Substitutions in a nanobody directed at cob(I)yrinic acid a,c-diamide adenosyltransferase

The starting design was a 117-residue nanobody, modeled against helices, strands and loops of cob(I)yrinic acid a,c-diamide adenosyltransferase from Eubacteriales. All structures and outcomes were computed, and none was confirmed by experiment.

Target sequence: MKHLYFGDGKGKTTAAIGIAVRAAGSNLKVLFVQFLKTEFSGERHVLSHTENVTLTFCPADLKFTFQMNEKEKAQAAKIFKGIFDRSVTLALTEKYDMVVFDEIIDAINAEMLTESEVVEFITNAPSSMEIVMTGHNPSQKMIDLCDYVTEFKKIKHPYDRGITGRIGVEF

Starting design: EVQLVESGGGLVQPGRSLTLSCAASGFTISDNYMGWYRQAPGKQRELVAAILDEDTLYADSVKGRFTISRDNAKNSIYLQMNSLRPEDTALYYCAATVFSLGPKPYWGQGTQVTVSS

Computed backbone of the complex, before any changes:
């Protein structure tokens, strides 16, 4: 099954962590791939010590992609593509039961990955593999390809009152 | 057993250069993600430079001054640091993702770079 958690609301990564931990607790092999997080975000500390979860390196954080010109984007995209390709190969050869691509939609929108290569993987993946994707603004094509699609809508947010990121809650 | 051993840190004056080395053992670096990270006092560890195959990525703060390179024969990566500034003062870590062993991050112990008058 293909799962897509999208939207501007809080909770997408938290939901992806929740399904990963549930699967791992049932002795399923989980590959957890994050694209635009820091190596030291709070969930990475816990996931790196969770049985049946394999957590990959984050190739870059969000601040690098916002500041890149076209040449820098092209260079970074080769690194992102390399990480994606190797993660896909590992998932297939080591027969992972679940693959989580956290913020992969945002990596596509930042031009670090092409949508066509991601679509090719999710379309041709074994039917036994659960695939979980998160991000803000997926294409309609991506939505149509997924079986479970959940939108996280922001109704109210403390940032509108000047409260910003807090360690252990937002990070 | 995977091991990463950094060397080449030290105390240097602003404007000078240093070369950091990271010797890897227990895996072959050629097909793996390798990177340099740094942690300044009171700050989070941050990416400085990364390499995968022939492709490199640099933090904005070091572009044009730092160069990551790889020597497959010595199973080592390097960080050439030119035009050093006091804000480059940090503990520098070598890091790897070894895809064949499950892509968990592996870290070295770090080497200190101090840039001061």
């Amino acid at each position: 099954m293909k799962h897509l958690y999208f939207g501007d609301g809080k909770g997408k990564t938290t939901a992806a962590i929740g399904i990963a931990v549930r699967a791992a607790g049932s002795n399923l092999k989980v590959l957890f791939v994050q694209f635009l997080k820091t190596e030291f975000s709070g969930e990475r500390h816990v996931l790196s010590h969770t049985e049946n979860v394999t957590l990959t390196f984050c190739p870059a954080d969000l601040k690098f992609t916002f500041q890149m010109n076209e040449k820098e984007k092209a260079q970074a995209a080769k690194i992102f593509k390399g990480i994606f390709d190797r993660s896909v190969t590992l998932a297939l050869t080591e027969k992972y039961d679940m693959v989580v691509f956290d913020e992969i939609i945002d990596a596509i929108n930042a031009e670090m990955l092409t949508e066509s290569e991601v679509v090719e993987f999710i379309t041709n993946a074994p039917s036994s593999m659960e695939i979980v994707m998160t991000g803000h603004n997926p294409s309609q094509k991506m939505i149509d390809l997924c079986d479970y699609v959940t939108e996280f809508k922001k109704i109210k947010h403390p940032y509108d009152r000047g409260i910003t990121g807090r360690i252990g809650v937002e990070f | 057993e995977v091991q990463l051993v950094e060397s080449g840190g030290g105390l240097v004056q602003p404007g000078r250069s240093l070369t950091l080395s990271c010797a890897a053992s227990g895996f072959t670096i050629s097909d793996n993600y390798m990177g340099w990270y740094r942690q300044a006092p009171g700050k989070q560890r941050e990416l400085v430079a990364a390499i995968l195959d022939e492709d490199t990525l640099y933090a904005d703060s070091v572009k044009g001054r730092f160069t990551i390179s790889r020597d497959n024969a010595k199973n080592s990566i390097y960080l050439q640091m030119n035009s050093l500034r006091p804000e480059d003062t940090a503990l520098y870590y070598c890091a790897a993702t070894v895809f064949s062993l499950g892509p968990k991050p592996y870290w070295g112990q770090g080497t200190q770079v101090t840039v001061s008058s």

Residues are numbered sequentially along each chain, not by an antibody scheme. The binder's CDR1 and CDR2 loops lay against the target helix bearing Ile79, Ile83 and Arg86, while CDR3 reached from that helix to the strand bearing Thr54, Thr56 and Phe57. The framework also took part, meeting target Phe40, Phe64 and Glu72, among others. Each mutant was made from, and compared with, the best design so far, termed the incumbent.

(1) Binder Ala96, a CDR3 residue with no steady target contact, was changed to Leu. The substitution appeared to impair predicted binding. The mutant could not be placed reliably on the target, so no contacts explained the loss. The larger side chain may have disturbed the base of the loop.

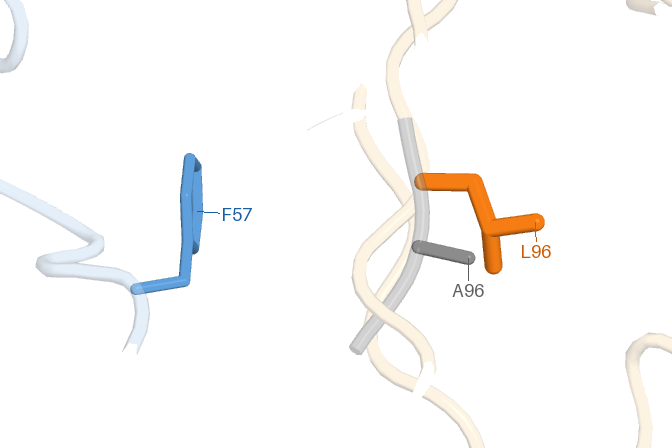
Binder Ala96 to Leu is shown with target Phe57, with the old side chain in gray, the new one in orange and the target in blue. Here and below, any dashes link polar atoms that lie close in one sampled model; the text counts only contacts that most of the models share.

(2) Binder Phe99 in CDR3, which rested on target Ile83 and Arg86, was changed to Glu. As a result, computed affinity decreased, and no dependable arrangement of the complex emerged. Although Glu could in principle pair with arginine, it probably could not replace the broad nonpolar face of the ring.

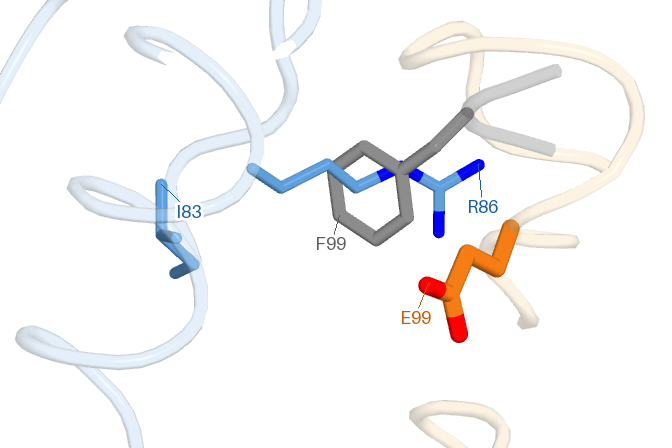
Binder Phe99 to Glu is shown with target Ile83 and Arg86.

(3) Binder Pro103 in CDR3, which lay against target Leu31, Thr54, Thr56 and Leu90, was changed to Gly. Modeling suggested that the binder gained substantial affinity, and this mutant became the incumbent. Gly103 only grazed target Thr54, Leu55, Thr56 and Leu90, so closer packing did not account for the gain. Removing the proline ring may have let the backbone settle more comfortably beside the target strand.

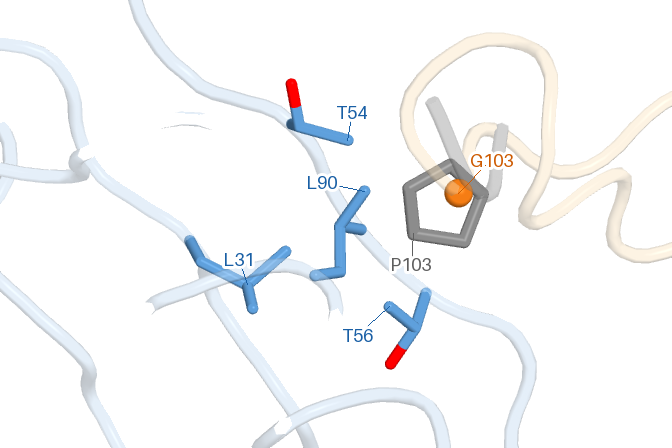
Binder Pro103 to Gly is shown with target Leu31, Thr54, Thr56 and Leu90.

(4) Binder Leu52 in CDR2, which contacted target Gly82, Ile83 and Arg86, was changed to Val. This substitution was expected to weaken the complex greatly. No reliable binding geometry was obtained. Glycine leaves a shallow hollow on a helix, and the shorter, β-branched Val may have fitted the surface around target Gly82 less well than Leu.

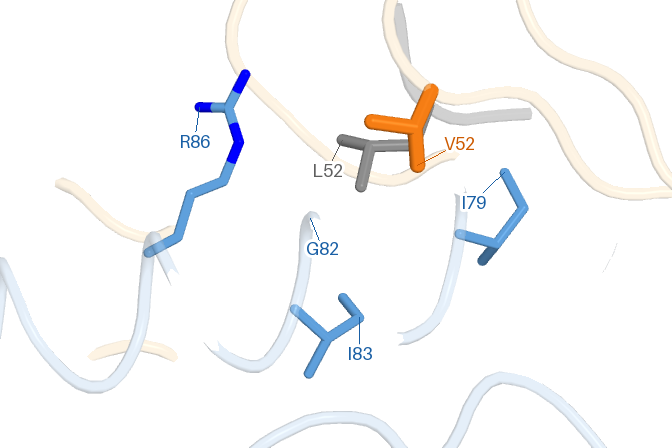
Binder Leu52 to Val is shown with target Ile79, Gly82, Ile83 and Arg86.

(5) Two binder substitutions were combined, Tyr33 to Val in CDR1 and Pro105 to Asn in CDR3. Tyr33 had touched target Phe57, Pro59 and Ile83, and Pro105 had touched target Phe57. The pair appeared to improve predicted binding and was carried forward. Val33 kept only the Ile83 contact, and Asn105 stayed against Phe57, while binder Leu52 and Leu57 lost their packing with target Ile83 and Ala76, respectively. Less bulk or a freer backbone might have helped, but neither substitution could be credited separately.

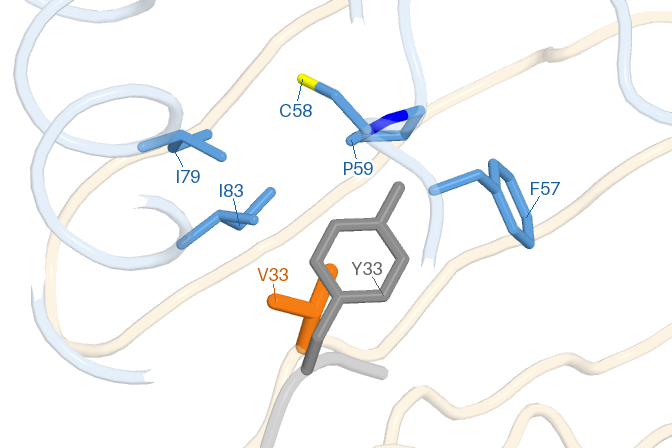
Binder Tyr33 to Val is shown with target Phe57, Cys58, Pro59, Ile79 and Ile83.

(6) Binder Ala50 in CDR2, in marginal contact with target Pro59 and Ile79, was changed to Phe. Computed affinity fell as a result. The ring packed against target Phe57 and Pro59, and binder Leu57 regained target Ala76, but binder Leu47 and Ala59 both lost target Phe64. The added bulk probably made local contacts at the expense of the neighboring patch.

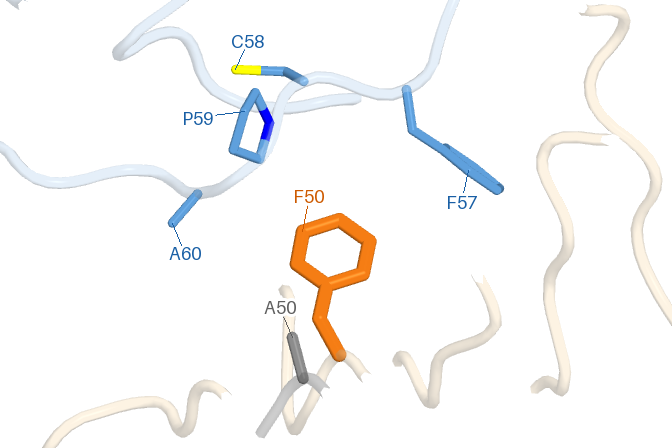
Binder Ala50 to Phe is shown with target Phe57, Cys58, Pro59 and Ala60.

(7) Binder Leu57 in CDR2, which sat on target Ala60, was changed to Phe. Modeling suggested a large loss of affinity. The ring kept that contact and reached target Met68 and Ala76. However, binder Leu47 and Ala59 again lost target Phe64, binder Asp55 lost target Ile79, and binder Asp60 came near the like charge of target Glu72. Accommodating the ring seemed to shift the binder unfavorably.

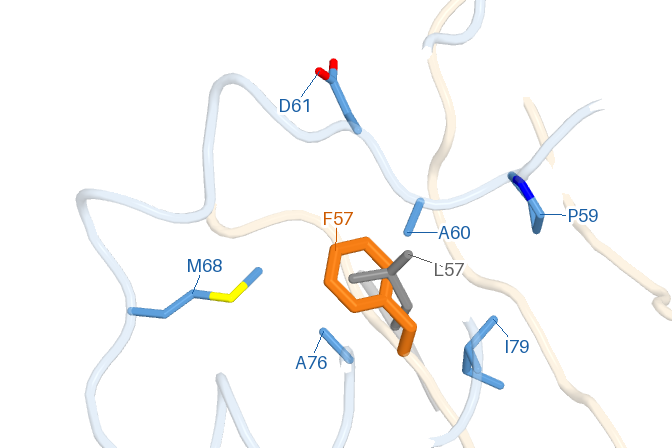
Binder Leu57 to Phe is shown with target residues including Ala60, Met68, Ala76 and Ile79.

(8) Binder Leu52, which in the incumbent lay against target Ile79, Gly82 and Arg86, was changed to His. The complex was expected to be much weaker, and the mutant's position on the target was uncertain. A flat, polar ring probably matched this patch poorly in both shape and chemistry.

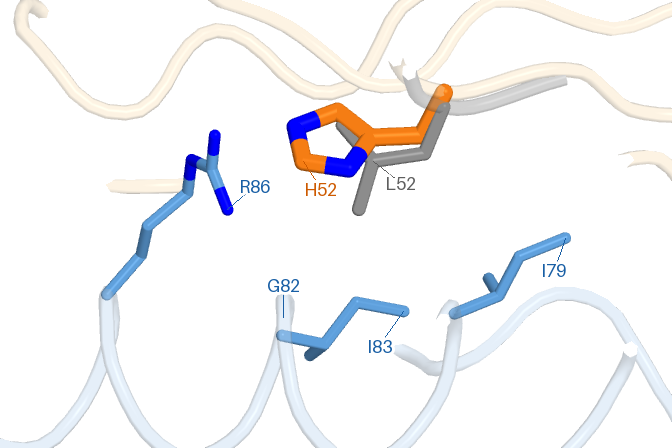
Binder Leu52 to His is overlaid on the earlier design's pose, with target Ile79, Gly82, Ile83 and Arg86.

(9) Binder Asp31 to Glu in CDR1 was combined with Leu52 to Phe. Asp31 had formed a backbone hydrogen bond and a salt bridge with target Arg86, and Leu52 had covered target Ile79, Gly82 and Arg86. Together, the substitutions appeared to impair predicted binding severely. Glu31 preserved both interactions, but Phe52 no longer packed against Arg86, and binder Asp53 lost its salt bridge to that residue. The ring may have upset the fit around the arginine, although a contribution from Glu31 could not be excluded.

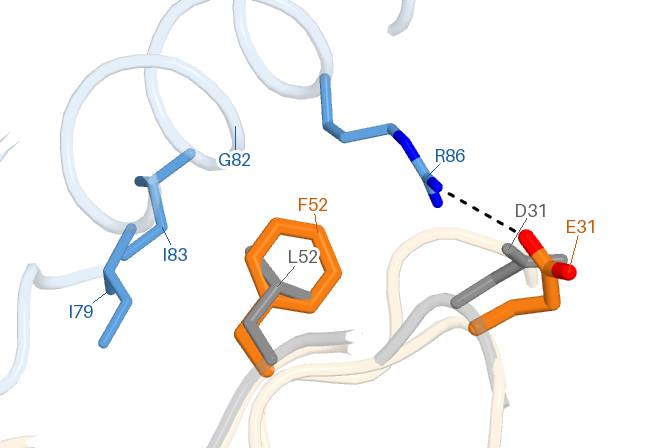
Binder Leu52 to Phe and Asp31 to Glu are shown with target Ile79, Gly82, Ile83 and Arg86.

(10) Binder Gly102 in CDR3, which brushed target Thr54, Leu90 and Tyr96, was changed to Arg. Computed affinity held roughly steady, and the incumbent was retained. Arg102 made only glancing contact with the same residues and with target Thr56, suggesting a peripheral position with room for a long side chain but little use for it.

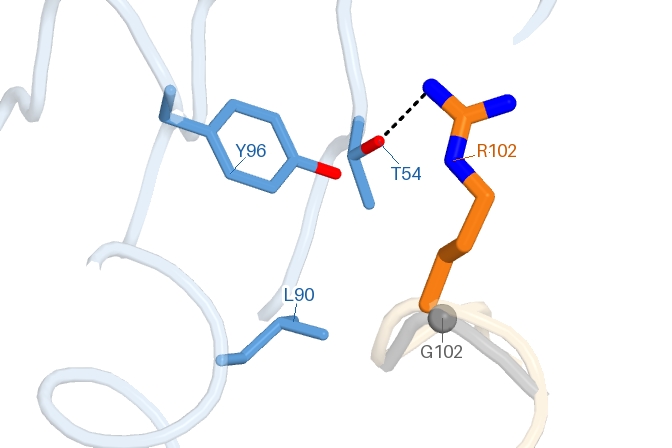
Binder Gly102 to Arg is shown with target Thr54, Leu90 and Tyr96.

(11) Binder Leu52, seated on target Ile79, Gly82 and Arg86, was changed to Gln. Modeling suggested that the binder lost considerable affinity. Gln52 packed against target Ile79 and hydrogen-bonded to target Arg86 and the backbone of Lys78, but the salt bridge from binder Asp53 to Arg86 disappeared. The new polar bonds apparently could not compensate for that ion pair and the nonpolar fit of Leu.

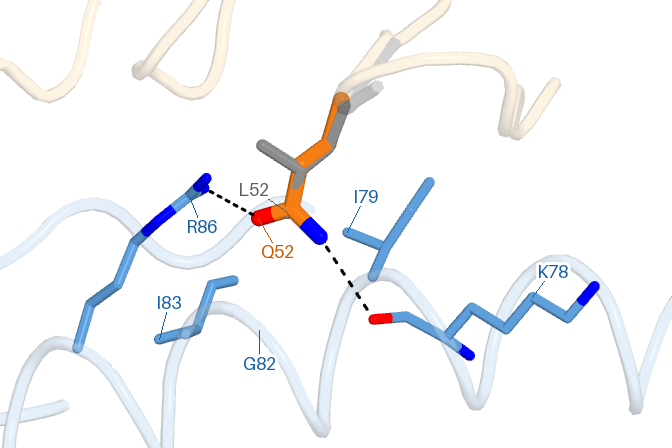
Binder Leu52 to Gln is shown with target Lys78, Ile79, Gly82, Ile83 and Arg86.

(12) Binder Thr97 in CDR3, in light contact with target Thr56 and Phe57, was changed to Ile. This substitution was expected to strengthen the complex, and the mutant became the incumbent. Ile97 packed against target Thr56 and Ile83. Binder Leu57 and Trp107 gained contacts with target Phe64 and Phe57, respectively, while binder Arg45 moved from target Phe40 to Glu39. The larger, nonpolar side chain probably filled the space between strand and helix more completely.

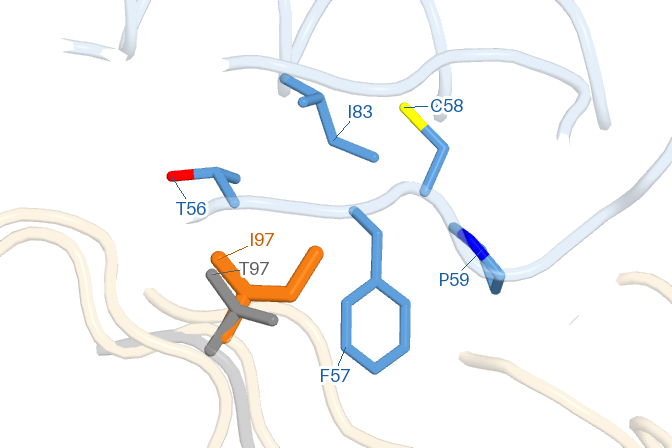
Binder Thr97 to Ile is shown with target Thr56, Phe57, Cys58, Pro59 and Ile83.

(13) Binder Asp55 in CDR2, which leaned on target Lys78 and Ile79, was changed to Gly. The substitution appeared to improve predicted binding and was carried forward. Gly55 merely skimmed target Gln75, Lys78 and Ile79, but the adjacent binder Thr56 gained a hydrogen bond to Gln75. Binder Arg45 lost its contact with target Glu39. Glycine may have allowed the loop to turn so that its neighbor could engage the helix.

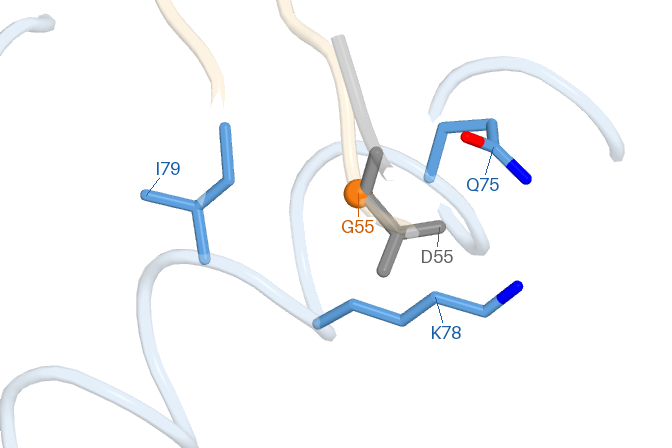
Binder Asp55 to Gly is shown with target Gln75, Lys78 and Ile79.

(14) Binder Phe99, still against target Ile83 and Arg86, was changed to Ser. As a result, computed affinity decreased sharply. Ser99 made no persistent target contact, and target Thr56 lost both its packing with binder Ile97 and its hydrogen bond with the backbone of binder Gly103. Binder Ile97 and Arg45 gained contacts with target Phe57 and Phe40, respectively. As with Glu, removing the ring probably deprived CDR3 of a nonpolar anchor.

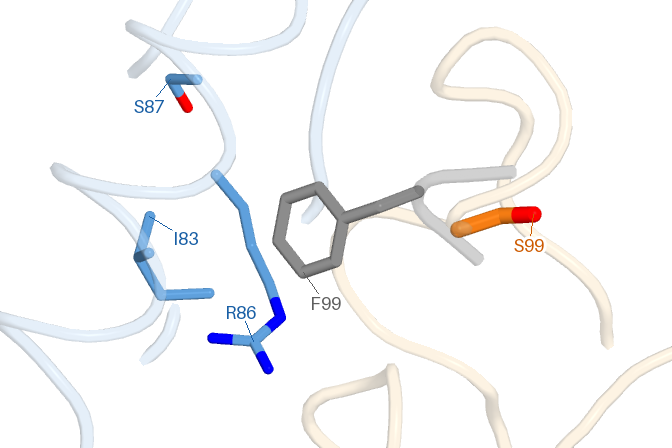
Binder Phe99 to Ser is shown with target Ile83, Arg86 and Ser87.

(15) Binder Asp53 in CDR2, which formed a salt bridge with target Arg86, was changed to Ile. Modeling suggested a large drop in affinity and gave no trustworthy placement of the mutant. The likely cause was the replacement of the arginine's charged partner by a nonpolar group.

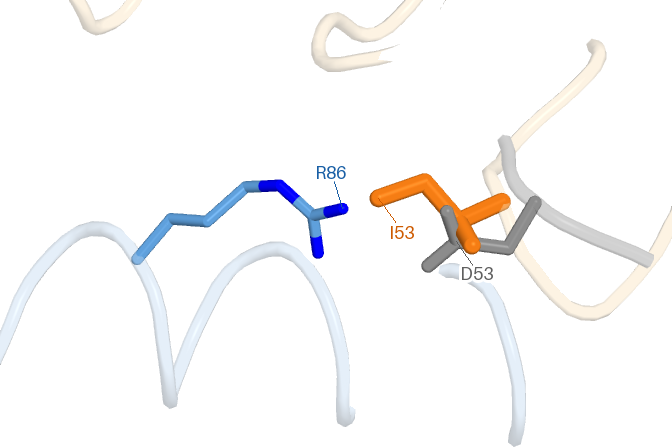
Binder Asp53 to Ile is overlaid on the earlier design's pose, with target Arg86.

The best design overall was mutant 13, which carried Tyr33 to Val, Asp55 to Gly, Thr97 to Ile, Pro103 to Gly and Pro105 to Asn. Its interface was modeled with confidence, and its predicted binding was far better than that of the starting design.

Final design: EVQLVESGGGLVQPGRSLTLSCAASGFTISDNVMGWYRQAPGKQRELVAAILDEGTLYADSVKGRFTISRDNAKNSIYLQMNSLRPEDTALYYCAAIVFSLGGKNYWGQGTQVTVSS

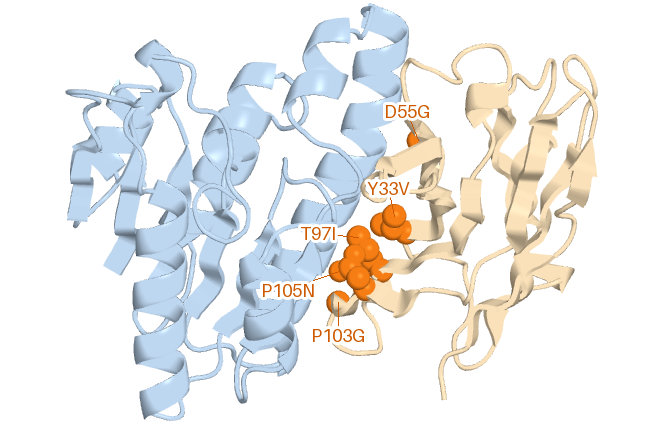
The final complex is shown with the target in pale blue, the binder in pale orange and the side chains that differ from the start as orange spheres.

On the target helix, the predictions favored a binder that surrounded Arg86 and covered the nonpolar surface beside it. This called for Leu at binder position 52, a negative charge at 53 and a large nonpolar side chain such as Phe at 99. Every mutant with a shorter, polar or aromatic residue at 52 fared much worse, and removing the charge at 53 or placing a polar residue at 99 was also disfavored.

Along the target strand, the predictions favored nonpolar Ile at binder position 97 and flexible Gly at 103, with Val33 and Asn105 supported only as a pair. Gly was also preferred at binder position 55, whereas 102 tolerated Arg without clear benefit. The predictions argued against bulky rings at binder positions 50 and 57, where extra local contact came with the loss of packing on target Phe64.